The target is an acetyltransferase, an enzyme that transfers acetyl groups, and the binder is a 114-residue nanobody.

Target sequence: MITRRATVADARPIAAVQLRAWWRNYQDIVDTQHFLEWDEESRAAQWVDTLVTGLSETFVAEVAGSVCGFATVGPSREQDAAGDEGELWALYVDPPAQGAGVGTRLMAEAEQALRAAGHRAGVLRTLRDNGLARTFYERHGWSFVDGSAELHHWDTAHVLYRREL

Starting nanobody: DVQLQESGGGLVQAGGSLRLSCAASGSDISYYIMGWWRQAPGKEREFVARINPSGRTDLADSVKGRFTISIDSAENTLALQMNRLKPEDTAVYYCFADLLFIYWGQGTQVTVSS

Computed backbone of the complex, before any changes:
């Protein structure tokens, strides 16, 4: 397994991993009316834009030359974020590659990148009902922010986690 | 995550102007692709305009030269200036924000009378 910085050529592989992870992990949580938004072509186009704008850093994990996971970090997108806060914007592992330590390696890359950018703390949001993701973040030193539950995209509840870096 | 609320729709005569606004909360919209789609009665949704974090804009051919999209970062709002309106512009206009996920507003009605 190799981790590396993403390039624009990774946009479609990243979108494919993201969508497979969404189908595996969220199809029983998210109302079916939102599944039309789960379109690889539109997600790949968004990833091209994200990868070229320079406001974030994305890392990919490869096994046998195939992208099997990714993580994206950047400044905190929270409206009232402290100036020294960064954010884990996304971390996804391709369902067939789950349980092989890919997520742990991507988290290490993300944390290192957040520290290298000078952030003293990081934030992330995740689905309230995604217990596996929440357990994973807690094991990596992220703490649930009490009272942070809000109804957001896909009309589903999300929660905020924070970590000192 | 971001919540979006449109305003500024209404009834206007052909040739007139309207300015739509989309107020955002929860996230700083300067990190998002922001934009507008519209849906006329009995028709599929169609793209109208978008602006990315670097300020690059893209507009549908049917509105180029008439509509302008902009962001006010201090107010965390998106705007659509619509000039030289035509009856064909009659639709519900939806604000969107896209970064990893697409977030939609509830829509605002624009009606252009002849």
């Amino acid at each position: 397994m190799i981790t590396r910085r993403a390039t624009v050529a990774d946009a479609r592989p990243i979108a494919a991993v993201q969508l497979r992870a969404w189908w595996r992990n969220y199809q029983d949580i998210v109302d079916t009316q939102h599944f039309l938004e789960w379109d690889e072509e539109s997600r790949a186009a968004q990833w091209v834009d994200t990868l070229v704008t320079g406001l974030s850093e994305t890392f990919v994990a490869e096994v046998a030359g195939s992208v099997c996971g990714f993580a994206t970090v950047g400044p905190s997108r929270e409206q009232d974020a402290a100036g020294d806060e960064g954010e884990l914007w996304a971390l996804y592992v391709d369902p067939p590659a789950q349980g092989a330590g890919v997520g742990t390696r991507l988290m290490a890359e993300a944390e290192q990148a957040l520290r290298a950018a000078g952030h003293r703390a990081g934030v992330l949001r995740t689905l309230r009902d995604n217990g596996l993701a929440r357990t994973f973040y807690e094991r990596h030193g992220w703490s649930f922010v009490d009272g942070s539950a809000e109804l957001h995209h896909w009309d589903t509840a999300h929660v905020l986690y924070r970590r000192e870096l | 995550d971001v919540q979006l609320q449109e305003s500024g729709g209404g009834l206007v005569q052909a040739g007139g102007s309207l300015r739509l606004s989309c107020a955002a909360s929860g996230s700083d919209i300067s990190y998002y692709i922001m934009g507008w789609w519209r849906q006329a009665p009995g028709k599929e949704r169609e793209f109208v305009a978008r602006i990315n974090p670097s300020g690059r804009t893209d507009l549908a051919d049917s509105v180029k030269g008439r509509f302008t999209i902009s962001i006010d970062s201090a107010e965390n709002t998106l705007a659509l200036q619509m000039n030289r309106l035509k009856p064909e512009d009659t639709a519900v206009y939806y604000c969107f924000a896209d970064l990893l996920f697409i977030y939609w507003g509830q829509g605002t009605q624009v009606t252009v009378s002849s």

The site combined the target's helical residues W22, R43, Q46, W47, D49 and T50, strand residues P75, W89 and A90, and loop residues L55, R77 and H153, among others. Every structure and binding outcome here was computed by a structure prediction model, not measured. Numbering is sequential along each chain. Each mutant was made from the best design so far, the baseline, and compared with it.

## Mutant 1

D98→S, in CDR3, was predicted to be strongly deleterious. The aspartate had formed a salt bridge with target R43, and with serine the model could not place the nanobody reliably. Losing the charge pair was a plausible cause.

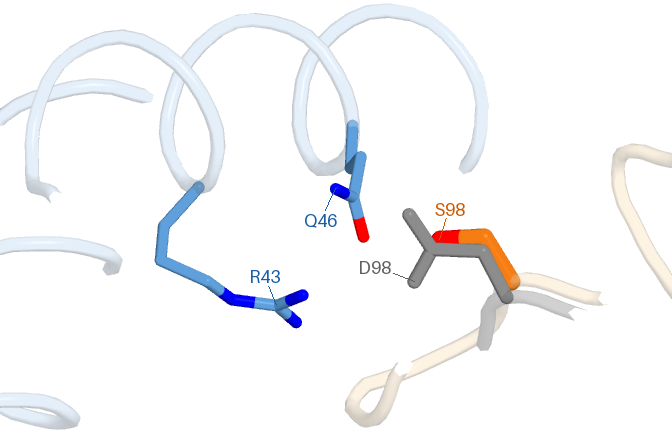
D98→S beside target R43 and Q46, with the old side chain gray, the new one orange and target residues blue. The close-ups each come from a single predicted structure, whose polar contacts are dashed; a bond that most other predictions lack is treated as absent in the text.

## Mutant 2

D98→E made the nanobody far less likely to bind, by the model. Glutamate kept the negative charge but added a methylene, and no dependable binding mode emerged. Charge alone was evidently insufficient, suggesting that pairing with target R43 also depended on aspartate's shorter reach.

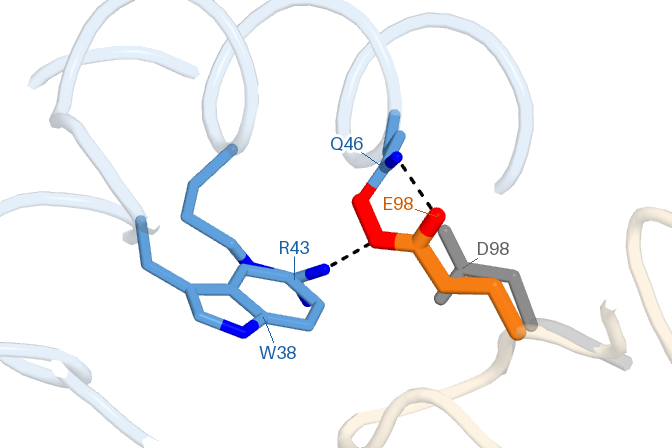
D98→E with target W38, R43 and Q46.

## Mutant 3

I33→T, in CDR1, gave a predicted gain. Isoleucine had rested against target D49, whereas threonine hydrogen-bonded to target Q46. A small hydroxyl-bearing side chain probably suited this polar helix face better than a hydrocarbon. This mutant became the baseline.

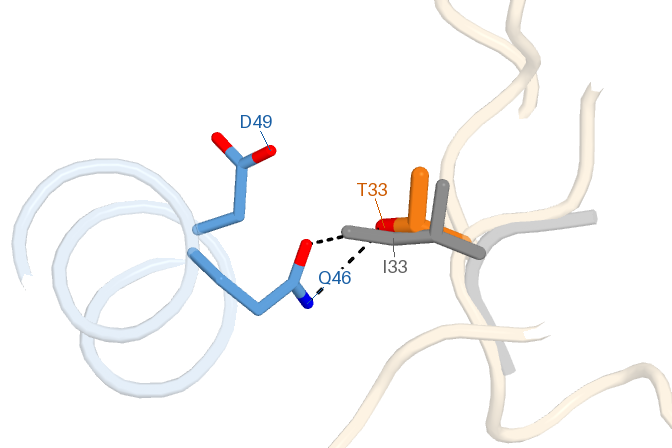
I33→T with target Q46 and D49.

## Mutant 4

G26→L, Y32→E and T33→V, all in CDR1, produced a large predicted loss. In the baseline, the G26 backbone hydrogen-bonded to target Q79, Y32 grazed target R77, and T33 bonded to target Q46. The mutant's placement was uncertain. Valine lacks threonine's hydroxyl and leucine restricts the backbone more than glycine, but neither effect was isolated.

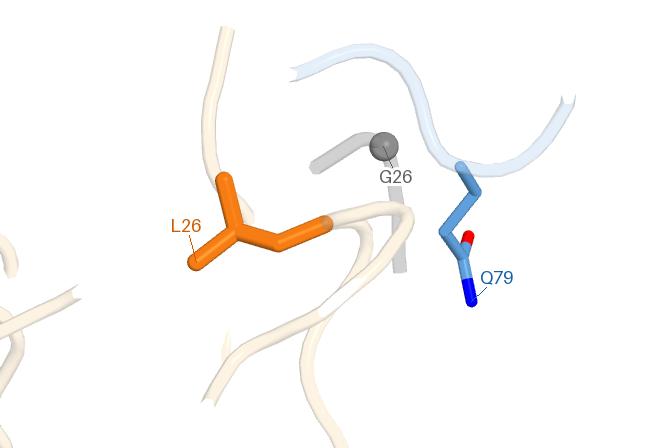
G26→L near target Q79, with the mutant laid onto the earlier design's pose.

## Mutant 5

With D28→M and Y32→K in CDR1 and F101→S in CDR3, the nanobody was much less likely to bind, by the model. D28 had bonded backbone to backbone with target R77, which Y32 brushed, while F101 lay against target W22, Y26 and W154. No trustworthy complex resulted. Removing a ring from that aromatic cluster may have hurt, as may putting lysine near arginine.

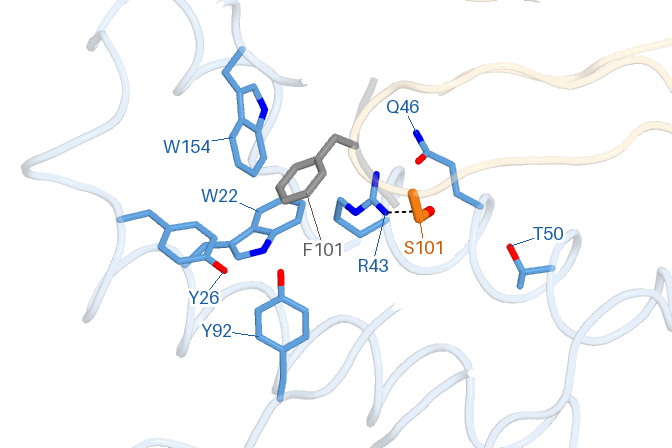
F101→S with target W22, Y26, R43, Q46, T50, Y92 and W154.

## Mutant 6

S30→R in CDR1, N52→R in CDR2 and I102→K in CDR3 were together predicted to be beneficial. Position 52 went from a marginal contact with target D49 to a salt bridge, the likeliest explanation, though it was not tested alone. R30, like the serine before it, only skimmed target L55. K102 replaced isoleucine's packing against target R43 with a potentially repulsive approach of like charges.

Elsewhere, binder L99 gained contact with target T50, and binder D1 switched its hydrogen bond from target H158 to H153. All three edits entered the baseline.

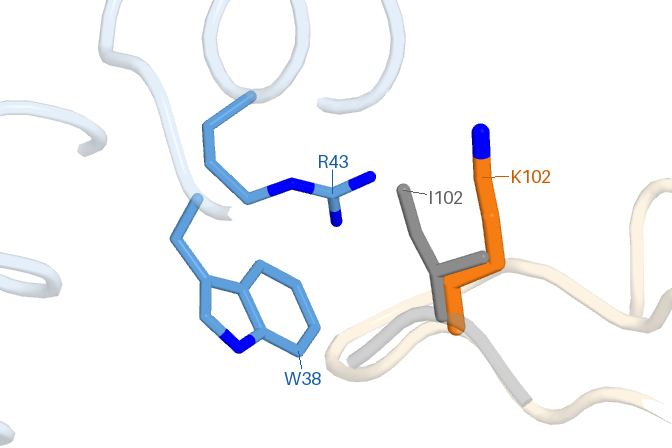
I102→K with target W38 and R43.

## Mutant 7

A large predicted loss followed Y31→W in CDR1 with L100→K and F101→L in CDR3. Y31 had nestled among target L55, P75, R77 and W89, and F101 against target W22, H153 and W154. L100 had met target W47, W89 and A90, its backbone bonding to target Q18 and R43. The model found no convincing arrangement for the mutant. Burying lysine in a hydrophobic pocket could have been costly, but both ring positions changed too.

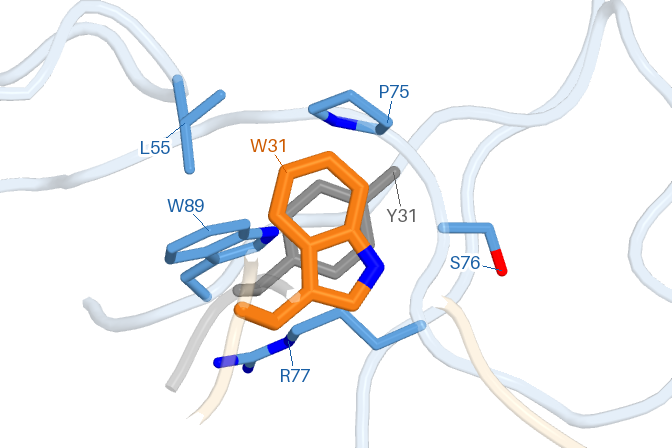
Y31→W with target L55, P75, S76, R77 and W89.

## Mutant 8

S27→A and T33→P in CDR1, with D98→F, were predicted to be severely deleterious. S27 had lightly touched target R77 and Q79, and T33 now only grazed target Q46 and D49. D98 had paired with target R43 and leaned on Q46. The mutant could not be docked with confidence, consistent with the earlier replacements of D98, although proline may also have distorted CDR1.

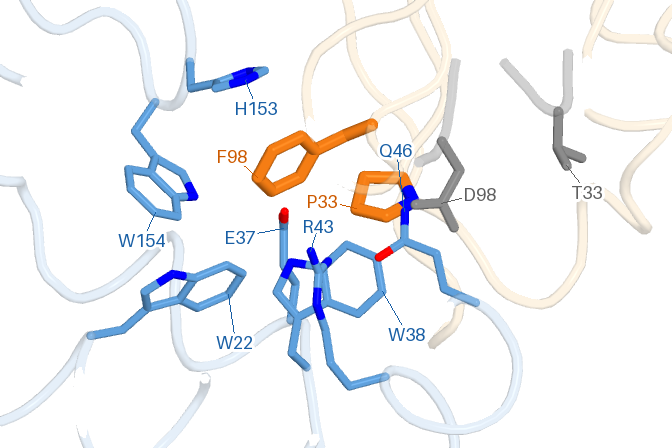
D98→F and T33→P with target W22, E37, W38, R43, Q46, H153 and W154.

## Mutant 9

L100→Y alone left the nanobody far less likely to bind, by the model. Leucine had fitted against target W47, W89 and A90, and tyrosine yielded no reliable binding mode. Its long, rigid ring and hydroxyl were probably too large or too polar for that pocket.

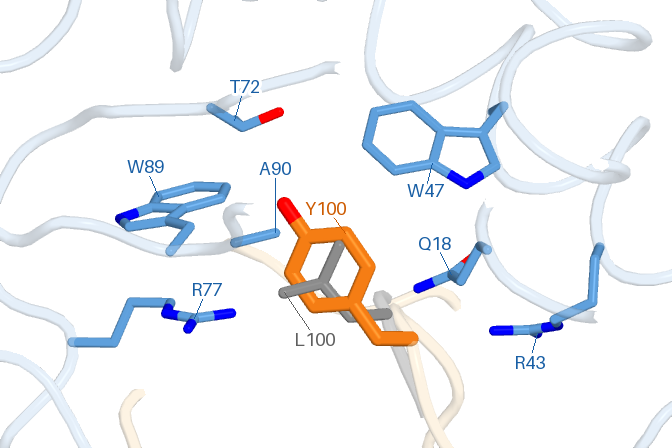
L100→Y with target Q18, R43, W47, T72, R77, W89 and A90.

## Mutant 10

Combining S27→T, Y31→E and R52→K brought a steep predicted loss. S27 had made only faint contacts, but Y31 had covered target L55, P75, R77 and W89, and R52 had paired with target D49. The mutant's position was unresolved. Trading a ring for a carboxylate on a largely nonpolar patch was the most drastic change, though its share was unknown.

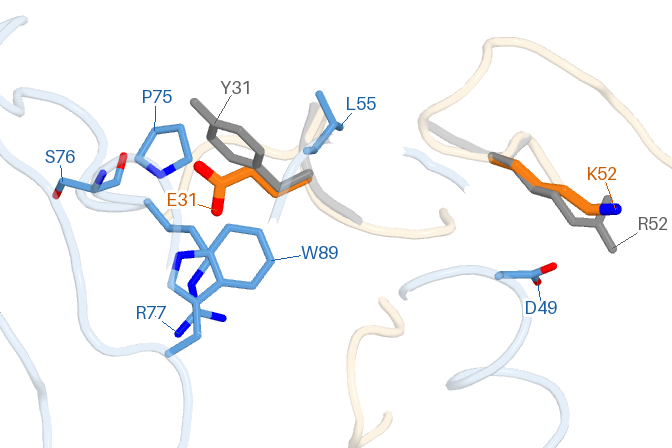
Y31→E and R52→K with target D49, L55, P75, S76, R77 and W89, the mutant laid onto the earlier design's pose.

## Mutant 11

Y31→F, with L99→M and Y103→T in CDR3, was predicted to be deleterious. F31 kept tyrosine's partners. M99 retained target R77 and W89 but lost T50, and T103 scarcely reached target H153, against which tyrosine had rested.

Binder Y32 also lost a hydrogen bond to target R77, and binder F101 left target W154. Thinner packing may have outweighed new hydrogen bonds from binder D1 to target H152 and binder W104 to target E37.

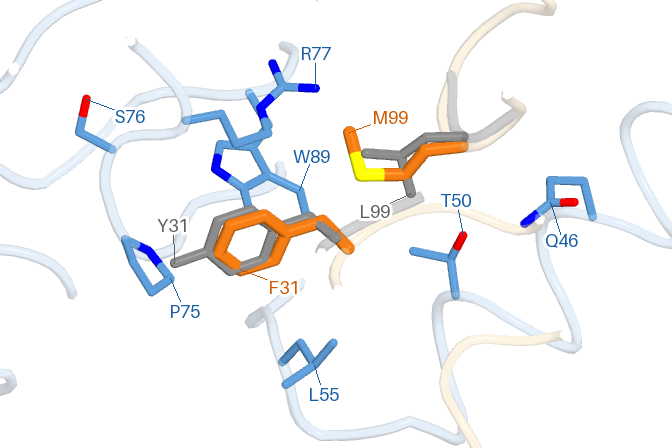
Y31→F and L99→M with target Q46, T50, L55, P75, S76, R77 and W89.

## Mutant 12

R52→Y, R56→S and T57→I, all in CDR2, amounted to a large predicted loss. Both arginines had formed salt bridges with target D49. Y52 merely lay against it, S56 made no lasting contact, and position 57 stayed off the target. Binder S54 gained a hydrogen bond to D49, while binder D1 and Y32 lost theirs to target H153 and R77. Leaving D49 without a positive partner plausibly explained the result.

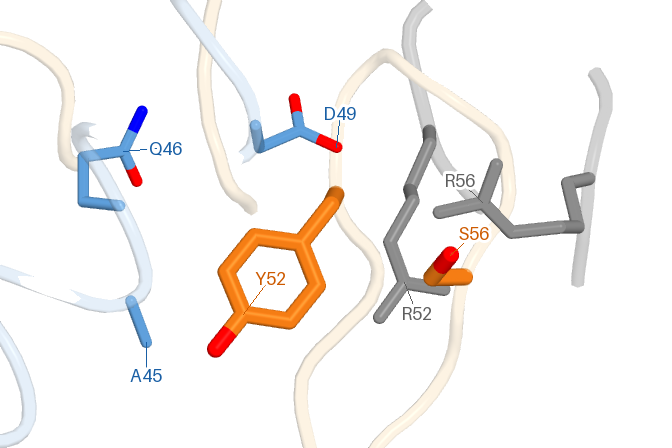
R52→Y and R56→S with target A45, Q46 and D49.

## Mutant 13

D28→T with R56→S made the nanobody more likely to bind, by the model. T28 kept the backbone hydrogen bond to target R77 and added packing against it, which may have helped. S56 gave up the salt bridge to target D49, and binder D1 lost its bond to target H153. R52 still paired with D49, unlike in mutant 12, suggesting that this arginine sufficed. Both edits were carried into the baseline.

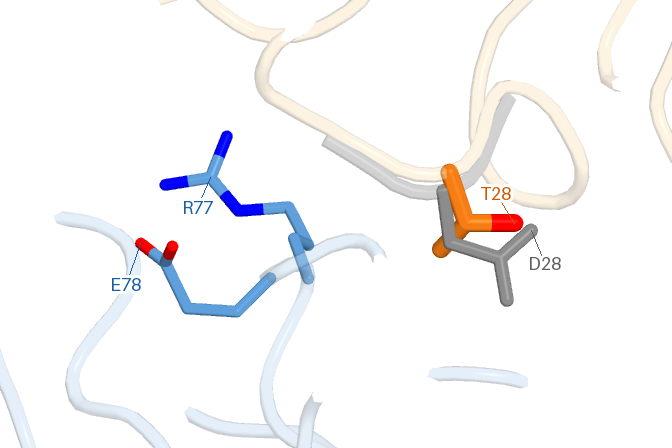
D28→T with target R77 and E78.

## Mutant 14

The pair S27→W and L100→I was predicted to be highly deleterious. The nanobody shifted on the target. S27 had rested on target R77, whereas W27 grazed target D49. I100 touched target T50 and W89, losing leucine's contacts with W47 and A90 and its backbone bond to Q18. Binder D1, T28 and Y31 also lost packing. Either tryptophan's bulk or isoleucine's branching near the backbone could have displaced the loops.

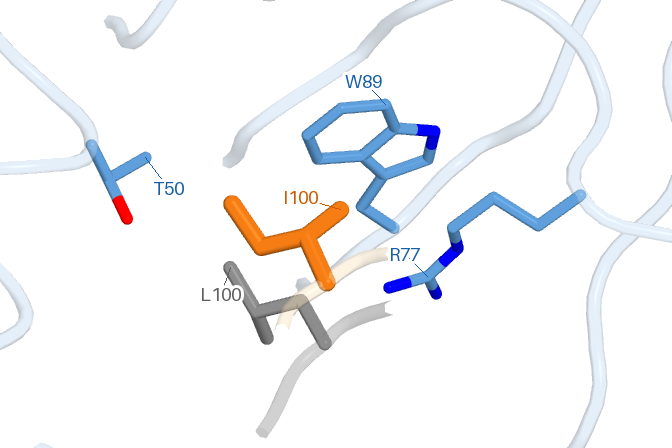
L100→I with target T50, R77 and W89, the old binder laid onto the new pose.

## Mutant 15

For Y31→R, the result was a large predicted loss. Tyrosine's fit among target L55, P75, R77 and W89 gave way to an uncertain placement. Arginine probably matched the nonpolar surface poorly and may have been repelled by R77.

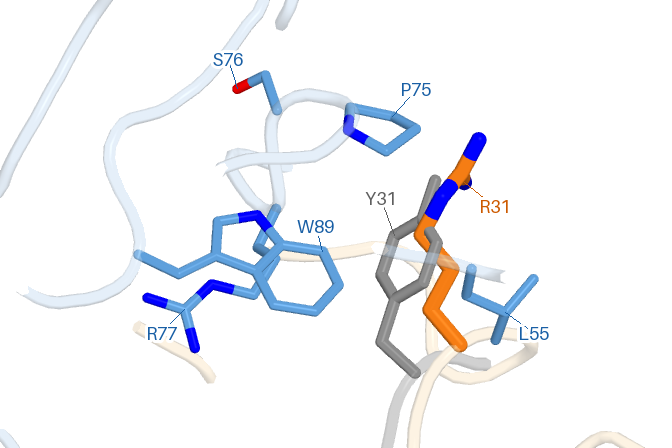
Y31→R with target L55, P75, S76, R77 and W89.

## The resulting design

Mutant 13 was the best overall, carrying D28→T, S30→R, I33→T, N52→R, R56→S and I102→K. By the model, it was far more likely to bind than the starting nanobody, and its interface was predicted with confidence. In this complex, binder K102 formed a salt bridge with target E37 while remaining near target R43.

Final sequence: DVQLQESGGGLVQAGGSLRLSCAASGSTIRYYTMGWWRQAPGKEREFVARIRPSGSTDLADSVKGRFTISIDSAENTLALQMNRLKPEDTAVYYCFADLLFKYWGQGTQVTVSS

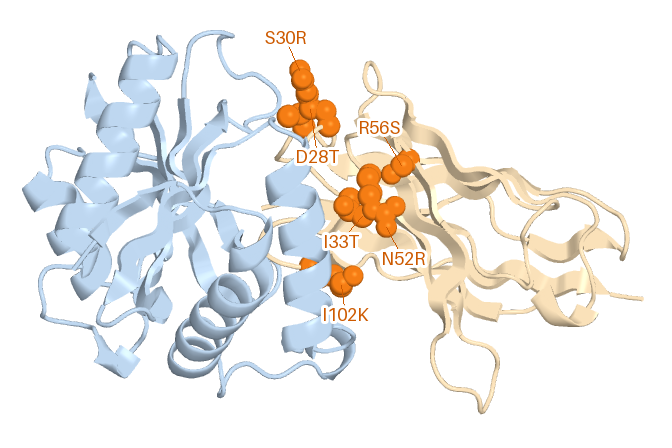
The whole final complex, with the target pale blue, the binder pale orange and side chains that differ from the start as orange spheres.

## What the target wants

In CDR3, the predictions favored aspartate at 98 against target R43 and leucine at 100 against target W47, W89 and A90. In CDR1, they favored tyrosine at 31 on the patch around target L55 and W89, and threonine at 33 beside target Q46.

Support from combined edits was less direct. It pointed to arginine at binder position 52 for target D49, threonine at 28 and leucine at 99 against target R77, phenylalanine at 101 by target W22, and tyrosine at 103 by target H153.

The predictions argued against charged residues at binder position 31, a bulky ring at 100, and leaving target D49 without a positive partner. They also disfavored replacing binder D98, even with glutamate.